Researcher: The target is a PNPLA domain-containing protein from Thermaceae, with this sequence: MRGVALALGGGGVRGYAHLGVLAVLEEAGVPIRGLAGSSAGALAAAAWAFGHKDPWRVHEAIFDREVAELSRAGSLRALARLFIAFRRPAVVDTDRIEEGLKALFGEARLEESPIPLALQAADLLTGEAVVLREGPVWKAVLASMAIPGLFPPVALMGRLLVDGDVAEKVPVRAAKALFPKVVAVDVSNPPPKEPPRTALEAALLAGEASRRRLKALALKEADVVIALDPPFPIDTFDHERLEFVYELGKHRAKERLPEVLALARTRLRDLLPRR

The starting design is a 94-residue minibinder: GKELREVFNALDSLMVLLLKNEGKNTEALQREAQRKLDAVKKKFRKLDPESREKAAKVLQSLADYLLANEDDPLWQLIGGKIREFLEEEERRHQ

The two are predicted to dock like this:
Amino acid sequence: MRGVALALGGGGVRGYAHLGVLAVLEEAGVPIRGLAGSSAGALAAAAWAFGHKDPWRVHEAIFDREVAELSRAGSLRALARLFIAFRRPAVVDTDRIEEGLKALFGEARLEESPIPLALQAADLLTGEAVVLREGPVWKAVLASMAIPGLFPPVALMGRLLVDGDVAEKVPVRAAKALFPKVVAVDVSNPPPKEPPRTALEAALLAGEASRRRLKALALKEADVVIALDPPFPIDTFDHERLEFVYELGKHRAKERLPEVLALARTRLRDLLPRR
Amino acid sequence: GKELREVFNALDSLMVLLLKNEGKNTEALQREAQRKLDAVKKKFRKLDPESREKAAKVLQSLADYLLANEDDPLWQLIGGKIREFLEEEERRHQ
């Protein structure tokens, strides 16, 4: 069977690169057999599956002026660090984000997706991946985007769900469950170049290091990896960089397009190692 | 601050131009890229010393990124001009 599934990783505003990648693959005629997404990748996967392919319209639907103002100042990450220090569960009220997701997806359900769709969250208490295949799209995306410390956890089906990056930064296993040929899209920032200056900074960097290791393990299971590889770090909520991120995503997809096309044509029996 | 964001917005505009036109090297593209680079330079020069240090690191990383694409003459030209600008600015502030 021709085609691929995509595993779309988290990365805040860098997740708009996913829509660029998908646009390039669609234009090239690559059949997309499944979309798995974590965090910003969940938003991109759901948006694409339900026909919302324009990154500016997705952005405008989800983020209003108030959230955009906080992102522009770069203050959300700084506030999260303060709230971690004061042991508060969340910095941001999700009502505005929830309203935007409902406006974008309405009553759409995951099981009704035209493209097989899997949105990944994490169980806060166990760290296990929770792959959502059924239920309201808006709520699954909200759960997948619930970054600890910034947004409150989402209670769903007896679990306390947080951002999917906690379990697996790029949801390769969820994508493989949809279709065996997987293209992973990694929208991570480059590694930090500066040492931490405080104990709190060191703790936060250690958490990021753990997630980088989890990502590296997941990416080994993908058949092709498209890495955004930005030339400098792009803050999670720096939404003014949307166009740059989107265009960089398209560029990176074009660089790897020959490999993706070759993978999409490969018969499933030819993917298995010979004995 | 606001001034640093303006530098990064101008830089993003330059980068979008270069990404959209990879492999092309017309005189019109060179002029447009130069105009966008000049806007970056102008805004950079308004920065306080702390912001200037941050922006310089970003510009250096971008120059290295563009220059790694040895097959694109426009990227090589602009990357080189960024590197020259950073050297000039370092001399101005010594």

Which site are we considering?

Modeller: A helical stretch of the target from Glu243 to Arg252, plus loop residues between Pro231 and Arg241. The structures are computed rather than measured, as are the binding effects judged from their interfaces.

Researcher: The first mutant carries Arg5Asp, in the binder's helix 1. What happens?

Modeller: The starting design cannot be placed reliably on the target, so Arg5 has no assignable contacts. The predicted effect is neutral. The mutant's placement is uncertain too, and the start remains the running best.

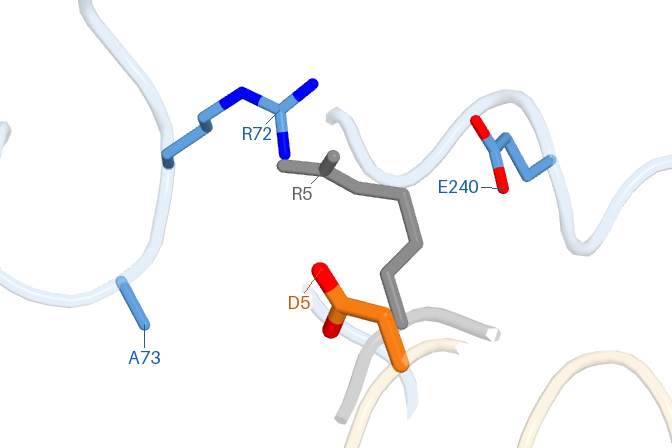
Arg5Asp with target Arg72, Ala73 and Glu240, showing the old side chain in gray, the new in orange and target residues in blue. Each close-up shows one of several predicted models, with close polar atoms joined by dashes; only those that persist from model to model count as bonds in the text.

Researcher: What about Tyr65Phe, in helix 3?

Modeller: Tyr65 likewise has no trustworthy contacts. Here the predicted effect is strongly positive, and this mutant becomes the running best. The binder now has a well-defined position, with Phe65 against target Leu248. Removing the hydroxyl probably lets the ring settle on this hydrophobic spot without burying a polar group.

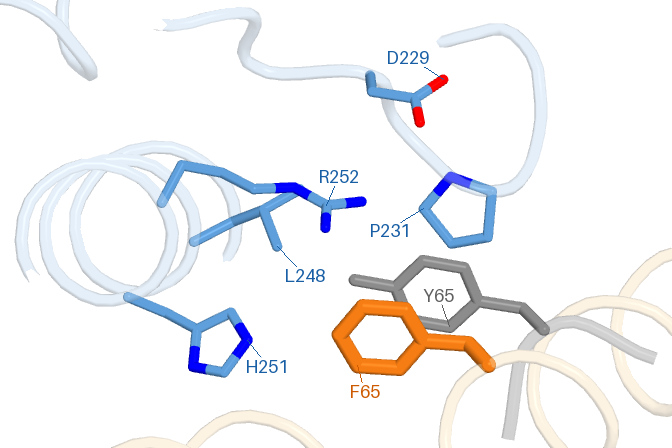
Tyr65Phe with target Pro231, Leu248, His251 and Arg252.

Researcher: And Ser61Gly, in the same helix?

Modeller: Ser61 rests against target Pro231 and hydrogen-bonds to its backbone. The edit comes out neutral in the predictions. Glycine only grazes Pro231, and binder Asn9 loses its hydrogen bond to target Glu240, so neither bond seems essential. Serine stays.

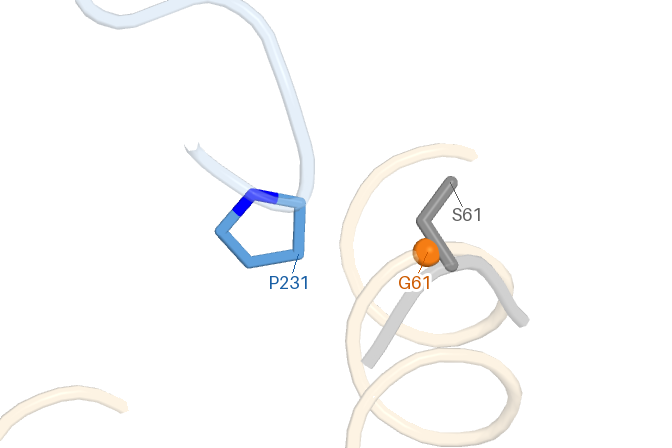
Ser61Gly beside target Pro231.

Researcher: How does Lys20Glu, in helix 1, fare?

Modeller: Lys20 forms a salt bridge with target Glu243 and lies against Glu247. Reversing its charge has a strongly negative predicted effect, so lysine is kept. The mutant has no dependable placement, plausibly because the acidic target patch repels the new glutamate.

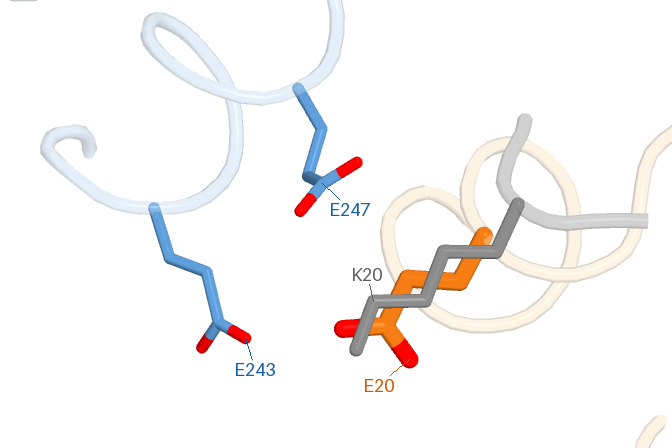
Lys20Glu with target Glu243 and Glu247.

Researcher: What does Val58Glu do in helix 3?

Modeller: Val58 touches target Phe232. The predicted effect is positive, and Glu58 joins Phe65 in the running best. Glutamate keeps the Phe232 contact and adds a salt bridge with target Arg241. Its methylene groups probably stand in for valine while its charged tip reaches the arginine.

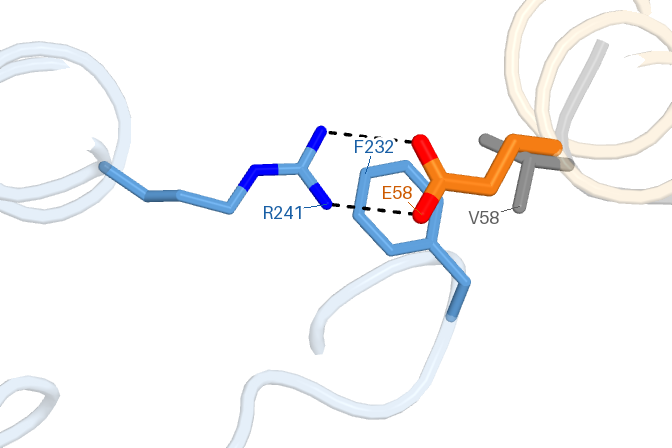
Val58Glu with target Phe232 and Arg241.

Researcher: And Phe8Gln, in helix 1?

Modeller: Phe8 makes only glancing contact with target Arg241. This edit has a positive predicted effect and is carried into the running best. Gln8 sits more fully against Arg241, although binder Arg5 loses a salt bridge with target Glu240. A flexible, polar side chain may suit this charged loop better than an aromatic ring.

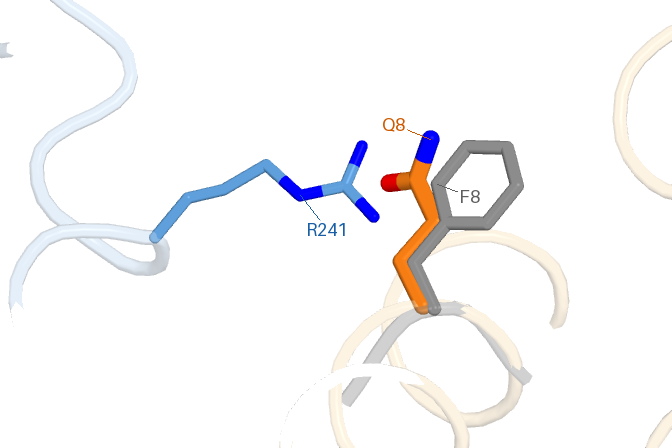
Phe8Gln beside target Arg241.

Researcher: What about Glu22Ala, in the loop after helix 1?

Modeller: Glu22 hydrogen-bonds to target His251. The predictions show essentially no change, so the running best stands. Alanine scarcely reaches His251, suggesting that the hydrogen bond adds little, perhaps because water competes for it.

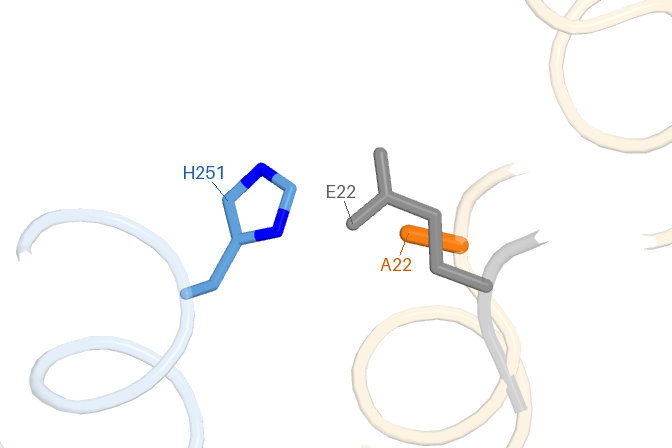
Edit Glu22Ala beside target His251.

Researcher: Back in helix 3, how does Ser61Gln compare?

Modeller: In the running best, Ser61 touches target Pro231 and Phe232 and still bonds to the proline's backbone. The predicted effect is neutral, and serine remains. Glutamine retains only the Phe232 contact, so the interaction with Pro231 appears dispensable.

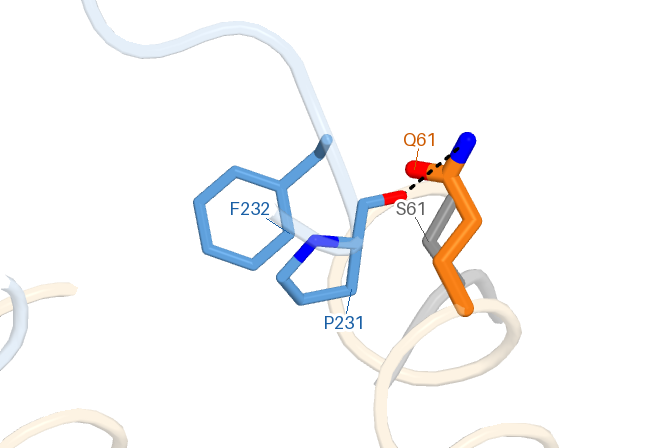
Ser61Gln with target Pro231 and Phe232.

Researcher: What happens with Trp75His, in helix 4?

Modeller: Trp75 leans on target His251. Shrinking the ring is predicted to be neutral, and the edit is not adopted. Histidine makes no consistent target contact, which suggests that the tryptophan's contact is peripheral.

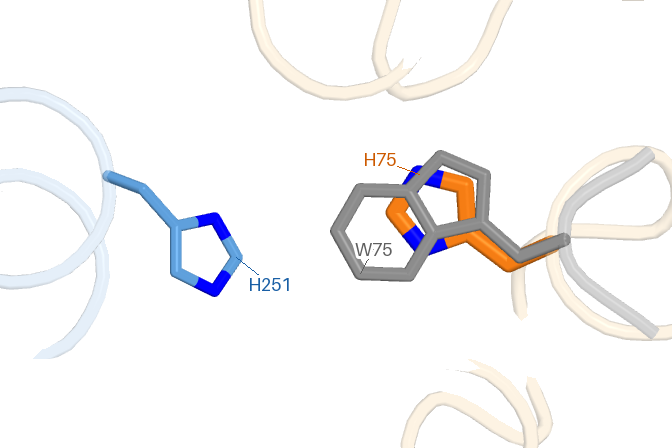
Trp75His beside target His251.

Researcher: And Leu19His, in helix 1?

Modeller: Leu19 nestles among target Phe244, Glu247, Leu248 and His251. The predicted effect is negative, and by a wide margin, so leucine stays. With histidine, the binder cannot be positioned with confidence. A flat, polar ring is probably a poor substitute for leucine in this partly hydrophobic patch.

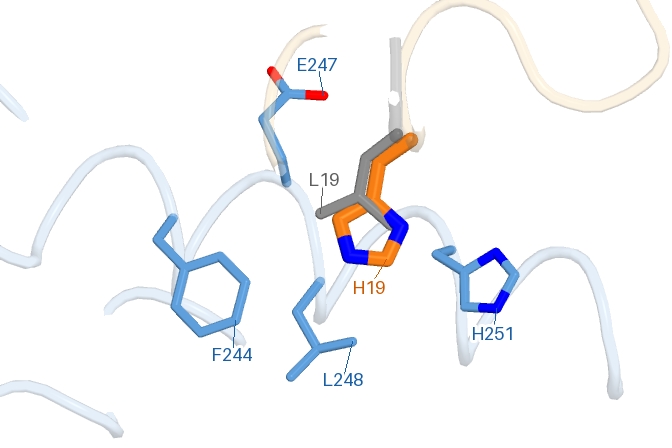
Leu19His with target Phe244, Glu247, Leu248 and His251.

Researcher: Ser61Asp adds a charge to helix 3. What follows?

Modeller: Ser61 again starts with its backbone hydrogen bond to target Pro231 and its contacts with Pro231 and Phe232. The prediction is neutral, leaving the running best unchanged. Aspartate touches both residues without the hydrogen bond. Given glycine and glutamine too, this position looks tolerant.

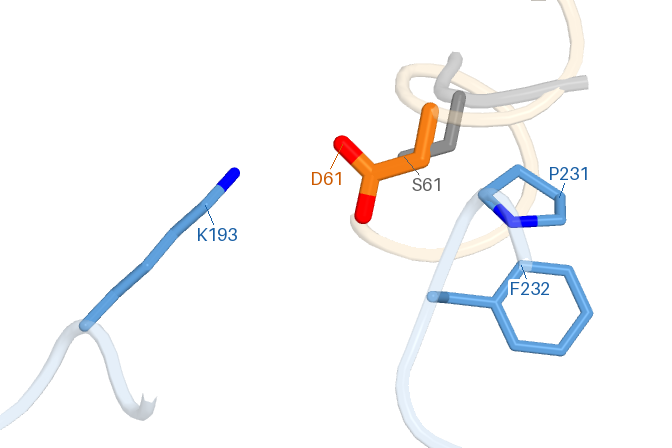
Ser61Asp with target Lys193, Pro231 and Phe232.

Researcher: What about Asp12Leu, in helix 1?

Modeller: Asp12 forms a salt bridge with target Arg241 and touches Phe244. A large negative effect is predicted, so aspartate is retained. Leucine contacts target Phe232, Arg241 and Phe244. Elsewhere, binder Arg5 trades its packing against target Glu240 for a salt bridge, and binder Asn9 gains a hydrogen bond to Arg241. Binder Gln8 and Val16 lose their contacts with target Arg241 and Glu247, respectively. The contacts alone don't explain the drop, though a bulkier hydrophobic group may shift how the helix sits.

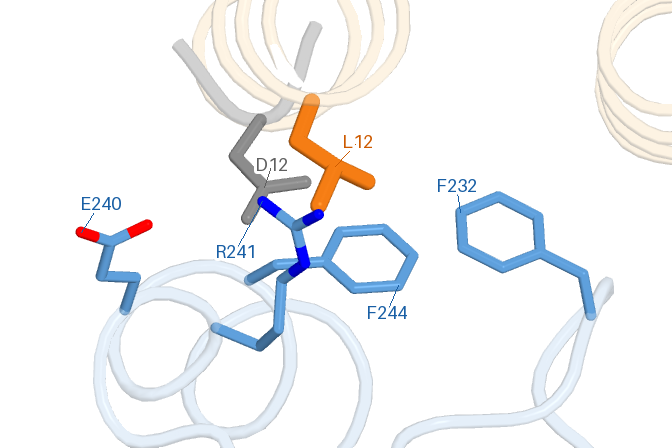
Asp12Leu with target Phe232, Glu240, Arg241 and Phe244.

Researcher: How does Lys57Arg, in helix 3, turn out?

Modeller: Lys57 has no persistent contact with the target. The swap is neutral in the predictions and is not carried forward. Arginine finds no steady partner either, and keeps the same charge, which probably explains the result.

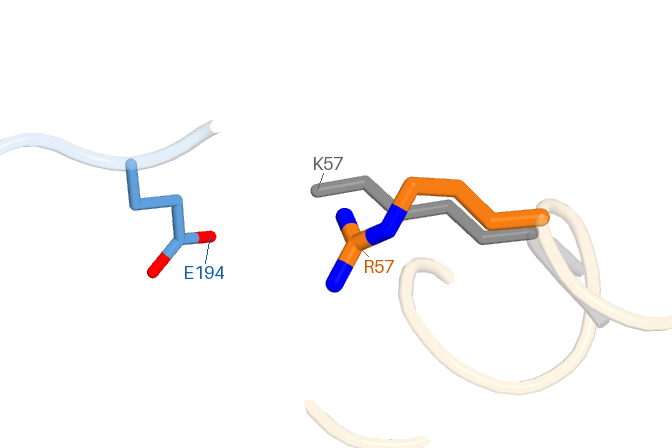
Lys57Arg with target Glu194.

Researcher: And Phe44Leu, in helix 2?

Modeller: Phe44 does not consistently touch the target. No appreciable effect is predicted, so phenylalanine stays. Leucine also remains off the interface and presumably fills a similar hydrophobic role within the binder.

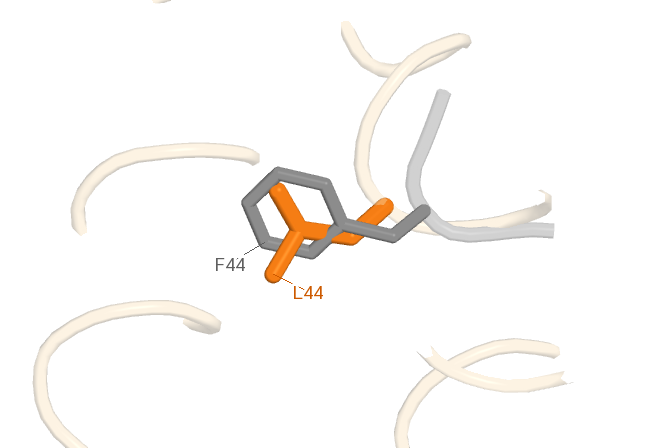
Phe44Leu, with no target residue near enough to draw.

Researcher: What does Arg5Lys do in helix 1?

Modeller: Arg5 now forms a salt bridge with target Asp238 and lies against Glu240, close to the like charge of Arg241. The predicted effect is neutral, and arginine is kept. Lysine preserves both contacts without that close approach to Arg241, so any repulsion it relieves seems minor.

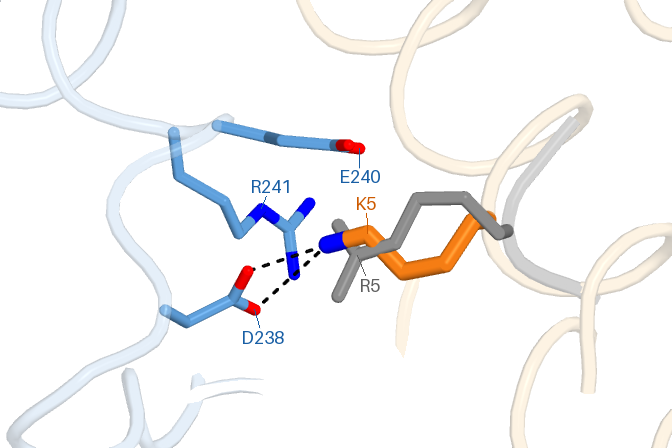
Arg5Lys with target Asp238, Glu240 and Arg241.

Researcher: And Asp12Ser, in the same helix?

Modeller: Asp12, as before, pairs with target Arg241 and rests on Phe244. This time the predicted effect is neutral, and the running best holds. Serine only brushes those residues, and binder Val16 loses contact with target Glu247. The salt bridge therefore seems dispensable, and leucine's penalty more likely reflects its bulk or hydrophobicity than the missing charge.

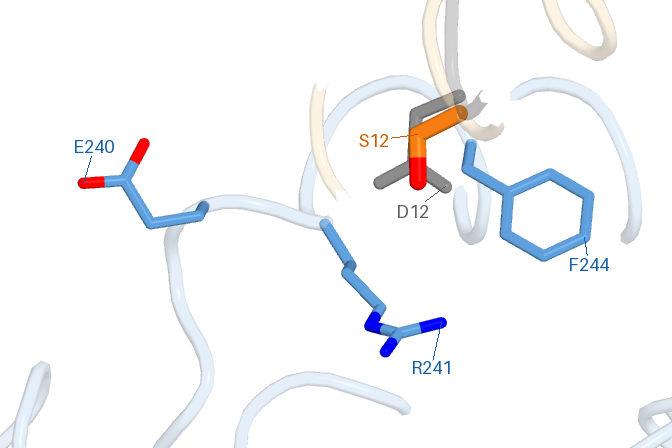
Asp12Ser with target Glu240, Arg241 and Phe244.

Researcher: Which design is best overall?

Modeller: The one combining Tyr65Phe, Val58Glu and Phe8Gln. It is predicted to be far better than the start, with a confidently modelled interface. Its sequence is: GKELREVQNALDSLMVLLLKNEGKNTEALQREAQRKLDAVKKKFRKLDPESREKAAKELQSLADFLLANEDDPLWQLIGGKIREFLEEEERRHQ

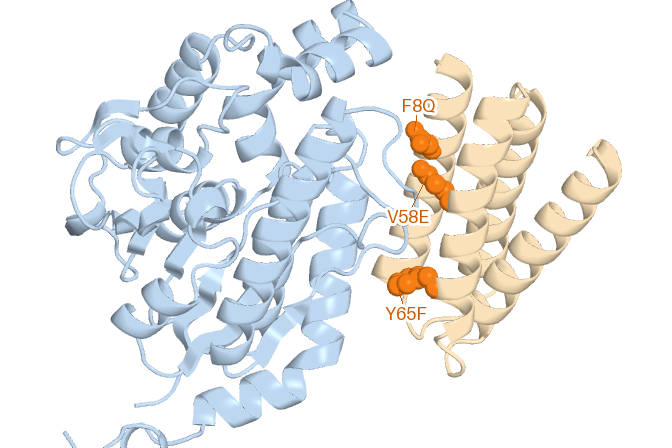
The final complex, with the target pale blue, the binder pale orange and the side chains changed by Phe8Gln, Val58Glu and Tyr65Phe as orange spheres.

Researcher: So what does this target want from a binder?

Modeller: The predictions favor hydrophobic side chains against the target helix around Phe244, Leu248 and His251, especially leucine at binder position 19 and phenylalanine at 65. Binder Met15 and Val16 also cover Phe244, though no mutant tests them. Around that patch, they favor a positive charge at binder position 20 for target Glu243, glutamate at 58 for target Phe232 and Arg241, and glutamine at 8 beside that same arginine. Binder position 12 appears to suit a small polar residue, either aspartate or serine.

Binder positions 5, 22, 44, 57, 61 and 75 tolerate the substitutions tried, even where a contact disappears. The predictions argue against an acidic residue at 20, a polar ring at 19, a bulky hydrophobic side chain at 12 and tyrosine's hydroxyl at 65.